Substitutions in an antibody against a DUF1272 domain-containing protein

Our target was a DUF1272 domain-containing protein from Roseobacteraceae, with this sequence: MLTLHPNCEICDADLPPETDQARICTYECTYCASCAEAVLKGVCPNCGGNIVPRPIRPKGAWRSGTGLENHPASTTRRHNKYSVEDRKALSDKLKDRPAQDR

We began with this antibody Fv, its heavy (H:) and light (L:) chains each numbered sequentially: VH: QVQLVQSGAEVKKPGASVKVSCKASGYTLTRYFLNWVRQATGQGLEWMGGMHLNVGLTGYAQKFQGRVTMTTNTAISTAYMELSSLRSEDTAVYYCVRTKQSYGSGISSGWSDPWGQGTLVTVSS VL: QSVLTQPPSASGTPGQRVTISCSGSSSIFGKHAISWYQQLPGTAPKLLIYSDNKRASGVPDRFSGSKSGTSASLAIGGLQSEDEADYYCAAFEFSEKPVLVFGGGTRLTVL

Predicted structure:
């Protein structure tokens, strides 16, 4: 199940579950739209993969056992461990390659 | 307790430089924006610049570009603002502030808390 | 030249409700929430309201914020003499670099 992480791993901005400004990689590392575009250039510093809009989990259970009321967002904050230089190096290497060719 | 504690008041002559320190406690300095704001007597708040170390960005207000430098010593959780070529118009109280962020649907939110206590810099002949 | 515009002054008597406006461009108000700060004489500013309408910890519920169109408002109900201060609205933007914008400030006098 997709884990809704509470913050951007780069700038520590809050990313509540209802935001359309959260972005994720294939391993669910979570970034704000500003960091994903301007800082990371569409390259996850952990895996090198592309970064896409995070789906929004509905508040209510439109089907039994679904929604935030049954599956709340995570409260565990996470922070990227790579230096500015390491992230830039990976972004510069991969940003101009289509995600399917990485 | 989250706190920003600044260096003491300074008296400078025109043409000199000043370097104000801002020590953070109760939070990780590198994880949030830190902004510098000044206020001349009887005047409003004026943003000078800001930085975010984990993002790797520093930005200066155009008015101060070329005269202001913002640096850090993360080992002692301290930020610095240096303003050069001082003029009498630079007489003001200088504040450091932490700025936090949250995102809504298409809307970004940023707010500044805490503020440092302020550092009076007086520039006089 | 202020990107956020506030009236320079406001006044009220104890017990009244007063509002302080903050207006700006649609580009700011369409993209950014407003925060509000109280500055008591001789002190640093203090956060009152963030994200347009959320009170900071320890702020009495007689302070409230709202935003509509290109205008934001700070409302102070049950006005008290301790509320005599300068009030600033602000917006923060981050894209490729940070920008923090303040309104010109409003001096509130309690008569």
């Amino acid at each position: 199940m997709l884990t809704l992480h509470p913050n951007c791993e780069i700038c520590d901005a809050d990313l509540p579950p209802e935001t359309d400004q959260a972005r994720i990689c294939t391993y669910e590392c979570t970034y704000c739209a500003s960091c994903a575009e301007a800082v990371l250039k569409g390259v996850c510093p952990n895996c090198g993969g592309n970064i896409v809009p995070r789906p929004i989990r509905p508040k209510g259970a439109w089907r039994s056992g679904t929604g935030l009321e049954n599956h709340p967002a995570s409260t565990t904050r996470r922070h990227n461990k790579y230096s500015v230089e390491d992230r830039k190096a990976l972004s510069d290497k991969l940003k101009d390659r289509p995600a399917q060719d990485r | 307790q989250v706190q920003l504690v600044q260096s003491g008041a300074e008296v400078k002559k025109p043409g000199a430089s000043v370097k104000v320190s801002c020590k953070a406690s109760g939070y990780t300095l590198t994880r949030y924006f830190l902004n510098w704001v000044r206020q001349a007597t009887g005047q409003g708040l004026e943003w000078m610049g800001g930085m975010h170390l984990n993002v790797g960005l520093t930005g200066y207000a155009q008015k101060f570009q070329g005269r202001v430098t913002m640096t850090t010593n993360t080992a002692i959780s301290t930020a610095y603002m240096e303003l050069s070529s001082l003029r009498s118009e630079d007489t003001a109280v200088y504040y450091c502030v932490r700025t936090k962020q949250s995102y809504g649907s298409g809307i970004s939110s940023g707010w500044s808390d805490p503020w440092g206590q302020g550092t009076l810099v007086t520039v006089s002949s | 030249q202020s990107v956020l515009t506030q009236p320079p002054s406001a006044s009220g008597t104890p017990g009244q409700r007063v509002t302080i406006s903050c207006s700006g461009s649609s580009s700011i108000f369409g993209k950014h929430a407003i925060s509000w700060y109280q500055q008591l004489p001789g002190t640093a500013p203090k956060l009152l309201i963030y994200s347009d309408n959320k009170r900071a910890s320890g702020v009495p519920d007689r302070f409230s914020g709202s935003k509509s169109g290109t205008s934001a408002s700070l409302a102070i109900g049950g006005l008290q003499s301790e509320d005599e201060a300068d009030y600033y609205c602000a917006a923060f933007e981050f894209s490729e670099k940070p920008v923090l914008v303040f309104g010109g400030g409003t001096r509130l006098t309690v008569l």

Every structure you will hear about, and every gain, loss or tie, was computed rather than measured.

1. We start with H:L53P in CDR-H2, where the leucine only grazed target Val84. In this variant, the predicted interaction was strengthened, and it became the working design. Proline touched Val84 just as lightly, but H:Asn54 gained a hydrogen bond to the backbone of target Ile10, while H:Val55 stopped packing against Ile10. Proline may have helped by stiffening the loop.

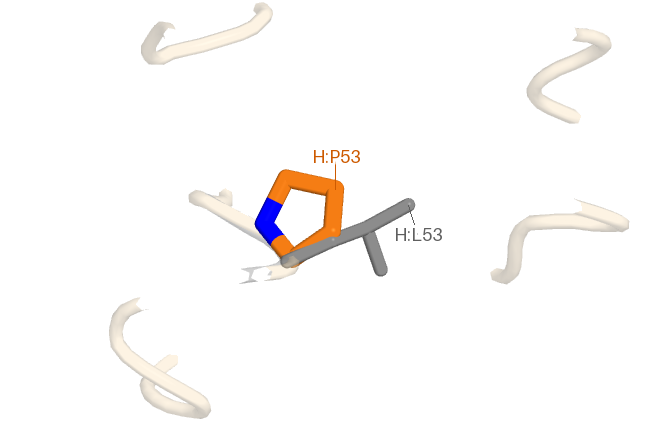
H:L53P, with no target residue near enough to draw; in the close-ups, old side chains are gray, new ones orange and target residues blue. These views use one predicted model apiece and draw its polar contacts as dashes; a bond that most other predictions lack is treated as absent in the text.

2. This trial combined H:F33Y, H:N54D and H:L57D. H:Phe33 brushed target Cys11, H:Leu57 brushed target Val39, and H:Asn54 hydrogen-bonded to the Ile10 backbone and, through its own backbone, to target Arg87. So edited, the antibody was expected to bind far less strongly. No reliable pose emerged, so we can only suspect that two new negative charges suited this partly hydrophobic patch poorly.

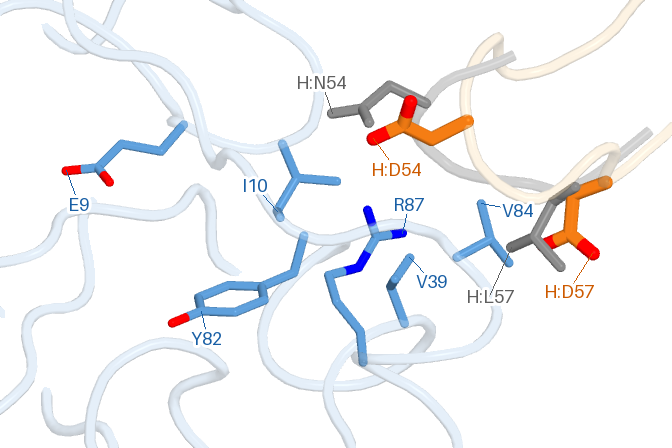
H:N54D and H:L57D laid onto the earlier pose, with target Ile10, Val39, Val84 and Arg87.

3. H:G106S changed a CDR-H3 glycine at the fringe of target Asp20. On this prediction, binding would be essentially no different. Serine hydrogen-bonded to Asp20, as did the backbone of H:Ser105, yet we kept the glycine. Perhaps these bonds merely replaced bonds to water.

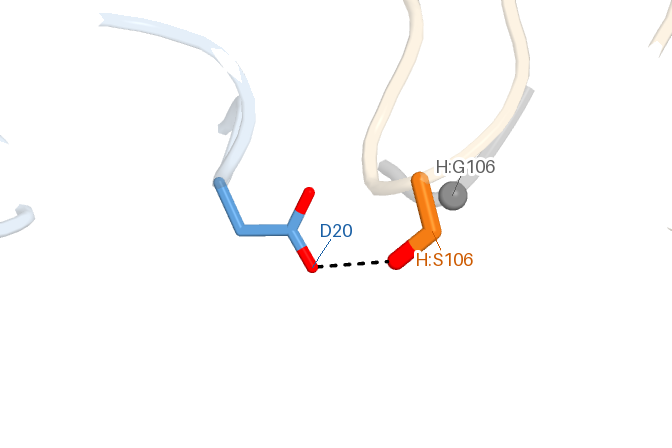
H:G106S with target Asp20.

4. H:V55A shortened a CDR-H2 valine that packed against target Cys11 and bonded through its backbone to Arg87. The modelled interaction was strengthened, and we carried the alanine forward. It made only faint contacts with target Ile10, Val39, Val84 and Arg87, but H:Leu57 now packed against Val39. A smaller side chain probably let the loop settle more comfortably.

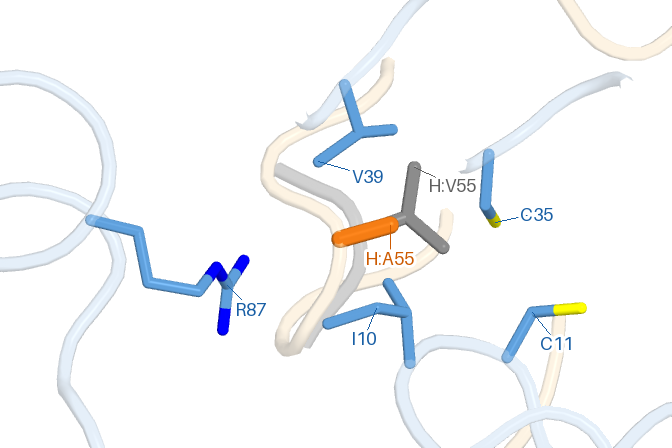
H:V55A with target Ile10, Cys11, Cys35, Val39 and Arg87.

5. Next came H:N54Y, H:G104Q and H:S105N. The asparagine bonded to target Ile10 and Arg87, while the two CDR-H3 residues skimmed target Thr19 and Glu18, respectively. This antibody was predicted to bind less strongly. Yet the tyrosine packed against target Ile10, Asn80 and Tyr82 and added hydrogen bonds from Asn80 through Tyr82, while the other two positions stayed peripheral. The contacts do not explain the loss.

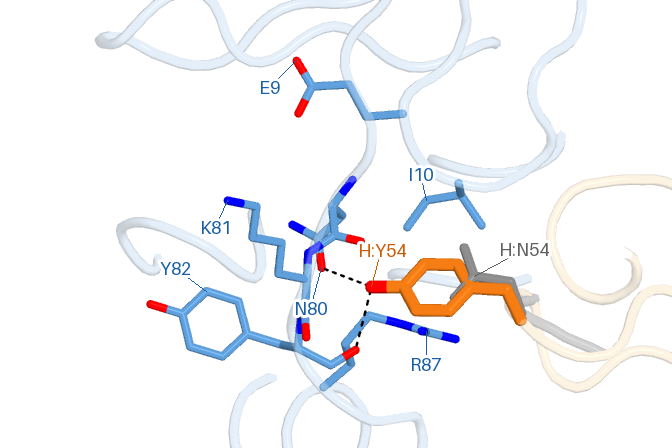
H:N54Y with target Ile10, Asn80, Lys81, Tyr82 and Arg87.

6. L:E96D shortened a CDR-L3 glutamate in marginal contact with target Ala38. By the prediction, this would leave binding much as it was, and glutamate stayed. Aspartate kept both the charge and the faint contact, so length seemed to matter little.

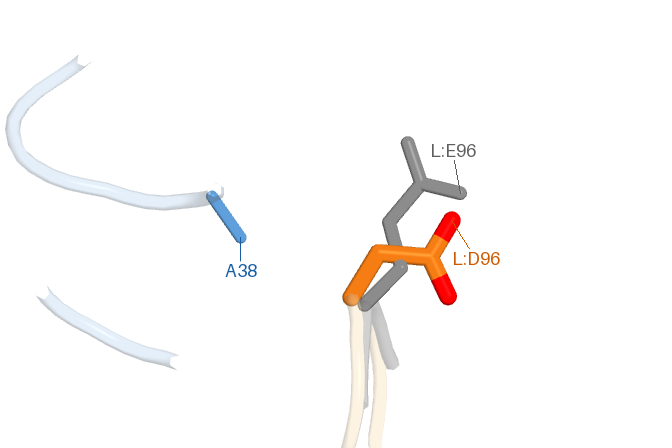
L:E96D with target Ala38.

7. This trial joined L:F94L, L:S95G and L:E96D. L:Phe94 packed against target Ser34 and Cys35, with a backbone hydrogen bond to Ser34; L:Ser95 brushed Ser34 and Ala38, and L:Glu96 brushed Ala38. In this variant, the computed interaction was weakened. Positions 94 and 95 lost steady contact with the target helix. Since L:E96D alone had been neutral, the lost ring, the flexible glycine or both were probably responsible.

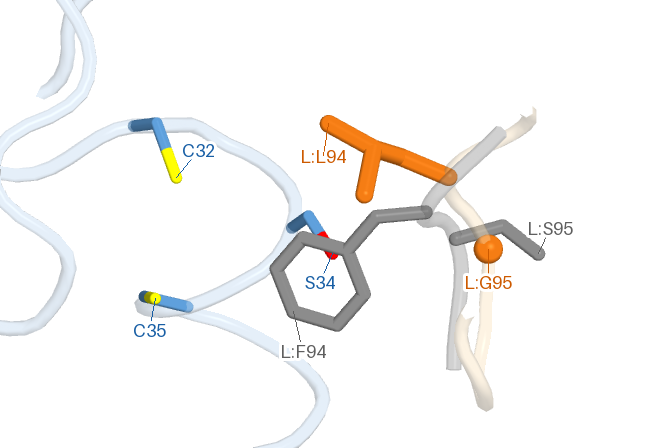
L:F94L and L:S95G with target Cys32, Ser34 and Cys35.

8. H:G56P replaced a CDR-H2 glycine that lightly touched target Val84 and Arg87. With this substitution, the antibody was expected to bind less strongly. Proline did pack against Val84, and H:Asn54 gained a side-chain bond to Arg87. The cost may have lain in the backbone, since glycine can adopt angles that proline cannot.

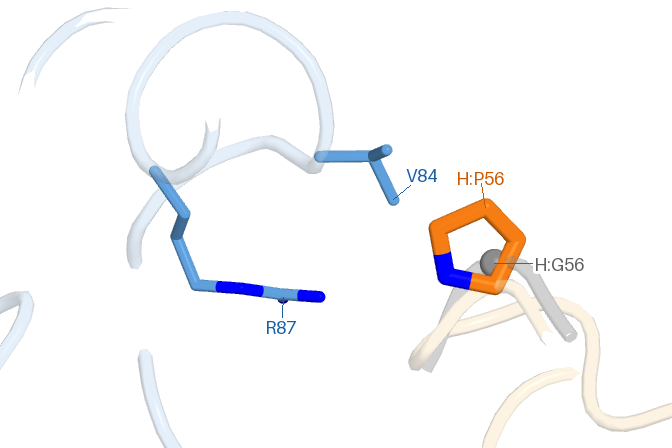
H:G56P with target Val84 and Arg87.

9. L:F94Y added a hydroxyl to the ring lying against target Ser34 and Cys35. On this prediction, binding would be about the same, and phenylalanine remained. Tyrosine reproduced the packing and the backbone bond, suggesting that either aromatic ring would serve.

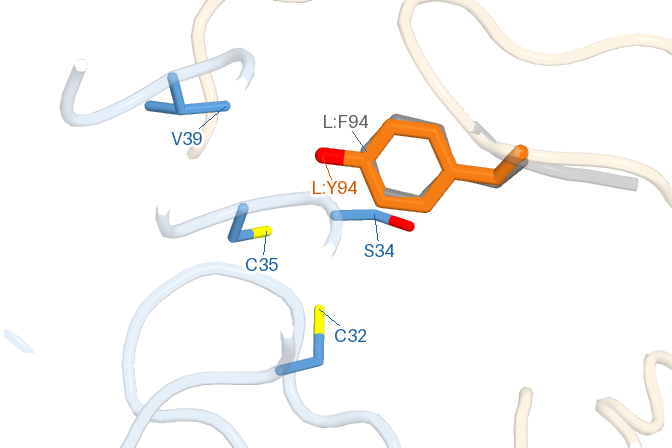
L:F94Y with target Cys32, Ser34, Cys35 and Val39.

10. Here we had H:R31I, H:P53H and L:S95G. The CDR-H1 arginine rested against target His79, the proline grazed Val84, and the serine grazed Ser34 and Ala38. The predicted interaction was weakened. The new residues made similar contacts, but H:Asn54 lost its bond to Ile10, and L:Phe94 lost its bond to Ser34 and its packing on Cys35. Removing a proline and adding a glycine may have loosened both loops, though no substitution can be singled out.

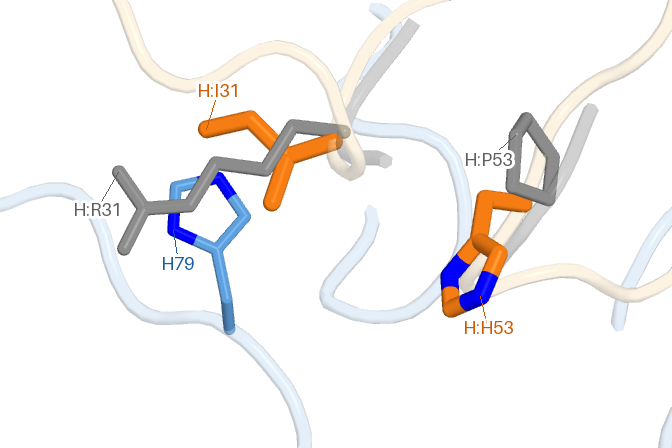
H:R31I and H:P53H with target His79.

11. This trial brought together H:L57G, H:S102T and L:F94E. The leucine packed against target Val39, the serine against target Asp14, and the phenylalanine against Ser34 and Cys35. The edited antibody was predicted to bind far less strongly. Threonine kept the Asp14 contact, but glycine made no steady contact, and glutamate offered only a hydrogen bond to Ser34, as did the L:Ser95 backbone. Losing two hydrophobic contacts at once is the likely explanation.

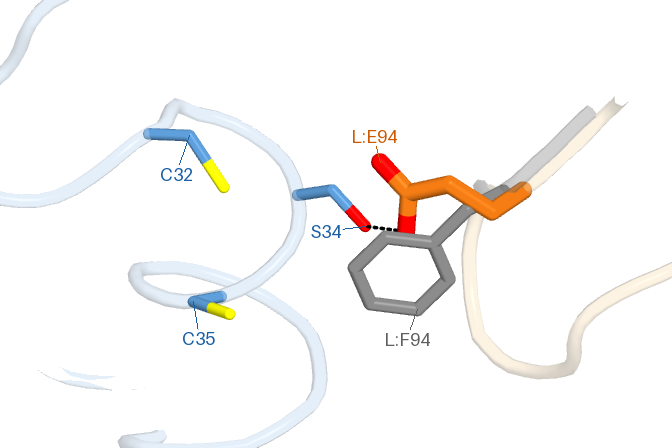
L:F94E with target Cys32, Ser34 and Cys35.

12. H:T30S removed a methyl group from a CDR-H1 residue with no lasting target contact. The prediction was that binding would hardly change, and the working design stood. Serine made no steady contact either, which fits a position outside the interface.

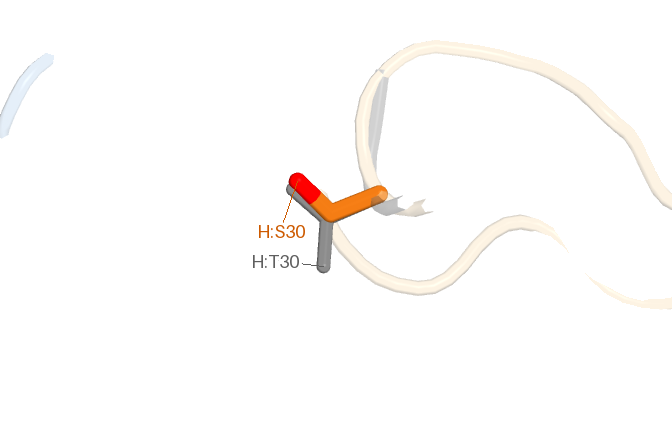
H:T30S, with no target residue near enough to draw.

13. H:Y32F took the hydroxyl from a CDR-H1 tyrosine packed against target Asp12. The modelled interaction was preserved, and we kept the tyrosine. Phenylalanine packed in the same way, so the hydroxyl apparently contributed little.

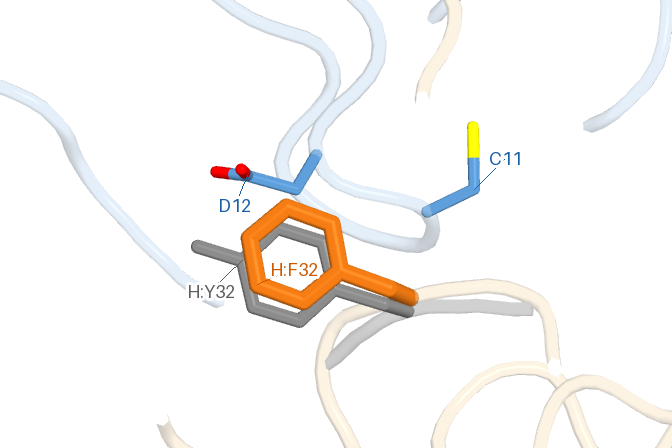
H:Y32F with target Cys11 and Asp12.

14. Now consider H:N54R, H:Y103F and L:H32E. H:Asn54 bonded to target Ile10 and Arg87, and L:His32 had no steady contact. H:Tyr103 packed against target Ala13, Leu15, Gln21 and Cys32 and paired its backbone with that of Asp14. With these substitutions, the antibody was expected to bind less strongly. Phenylalanine kept all those contacts, and glutamate stayed clear of the target. Arginine packed against Ile10 and His79 but lost the Ile10 hydrogen bond. That loss, or a positive charge near Arg87, may have hurt, but neither was isolated.

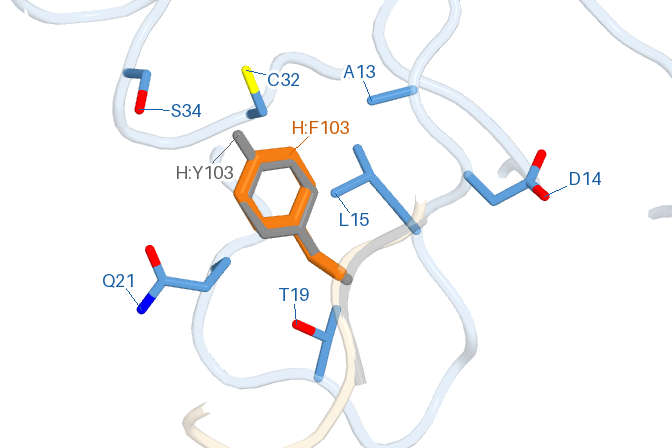
H:Y103F with target Ala13, Asp14, Leu15, Gln21 and Cys32.

15. This trial combined H:N54D, H:L57K and H:S102Y, replacing the residues that bonded to target Ile10 and Arg87, packed on Val39 and packed on Asp14, respectively. On this prediction, binding would be far weaker. Aspartate lost both bonds and lay against Val39, while lysine reached target Ala38, close to the like charge of target Lys41. Tyrosine added contacts with target Pro16 and Glu18, but H:His52 lost its packing and hydrogen bond at Cys11. The new charges probably displaced CDR-H2.

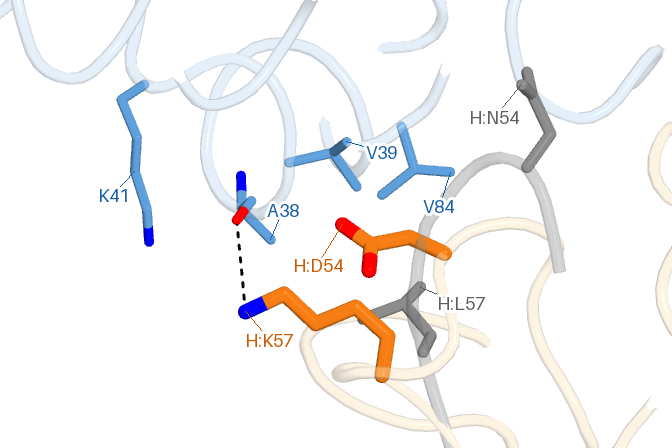
H:N54D and H:L57K, with the old binder laid onto the new pose, and target Ala38, Val39, Lys41 and Val84.

16. Next were H:T30S, H:Y32S and L:S95K. The threonine had no steady contact, the tyrosine packed against target Asp12, and the serine skimmed Ser34 and Ala38. The computed interaction was strengthened, and all three entered the working design. H:Ser30 and H:Ser32 made no steady contact and lysine remained peripheral, but L:Glu96 now packed against Ala38. H:T30S had been neutral alone, which points toward the other two. Lysine might suit this acidic target, but the contacts give no clear explanation.

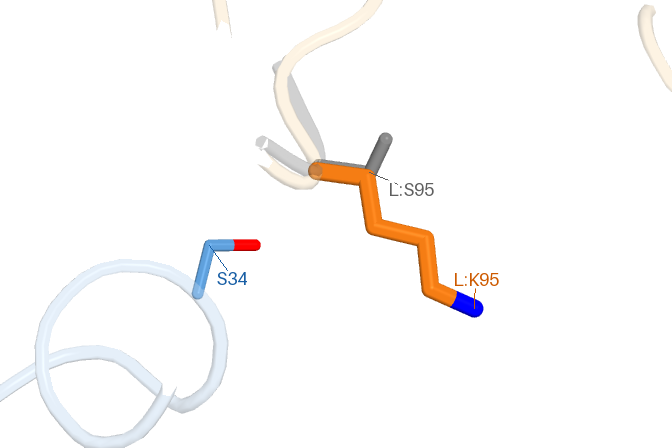
L:S95K with target Ser34.

17. H:A55P replaced the alanine that lightly touched target Ile10, Val39, Val84 and Arg87. So edited, the antibody was predicted to bind far less strongly. Proline packed against Ile10 and Val39, and new contacts appeared elsewhere, so lost packing was not the evident cause. Its ring, which also removes the backbone NH, may have strained or crowded the turn.

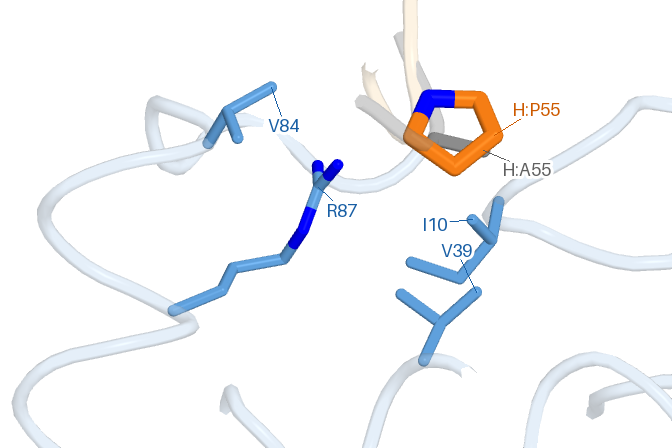
H:A55P with target Ile10, Val39, Val84 and Arg87.

The best design was therefore that of trial 16, carrying H:T30S, H:Y32S, H:L53P, H:V55A and L:S95K. It had a confidently modelled interface and was predicted to bind far better than the starting antibody.

Here is its sequence: VH: QVQLVQSGAEVKKPGASVKVSCKASGYTLSRSFLNWVRQATGQGLEWMGGMHPNAGLTGYAQKFQGRVTMTTNTAISTAYMELSSLRSEDTAVYYCVRTKQSYGSGISSGWSDPWGQGTLVTVSS VL: QSVLTQPPSASGTPGQRVTISCSGSSSIFGKHAISWYQQLPGTAPKLLIYSDNKRASGVPDRFSGSKSGTSASLAIGGLQSEDEADYYCAAFEFKEKPVLVFGGGTRLTVL

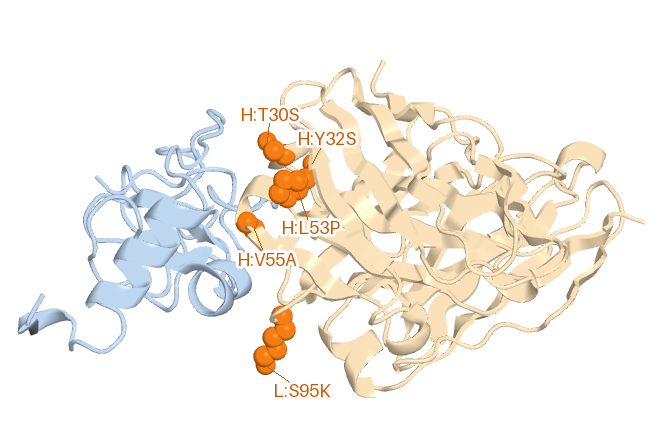
The final complex, with the target pale blue, the binder pale orange and side chains that differ from the start as orange spheres.

So what does this target want? The predictions favor keeping H:Gln101, H:Ser102 and an aromatic ring at H:103 along the target loop from Ala13 to Gln21, where much of the hydrogen bonding runs through the backbone. Those models also kept H:His52 against target Cys11 and H:Arg31 against His79. For the target helix, the predictions favor phenylalanine or tyrosine at L:94, over Ser34 and Cys35, and a hydrophobic leucine at H:57, against Val39. In CDR-H2 they favor proline at 53, asparagine at 54 near target Arg87, a small alanine at 55 and glycine at 56. H:Ser32 and L:Lys95 came as part of a favorable set, without separate credit.

The predictions argue against proline at H:55 or H:56. They also disfavor charges at H:54 or H:57, glycine at H:57 or L:95, and loss of the ring at L:94, although those were seen only in combinations. Above all, extra contacts did not reliably improve predicted binding, and the way the loops sat seemed to matter more.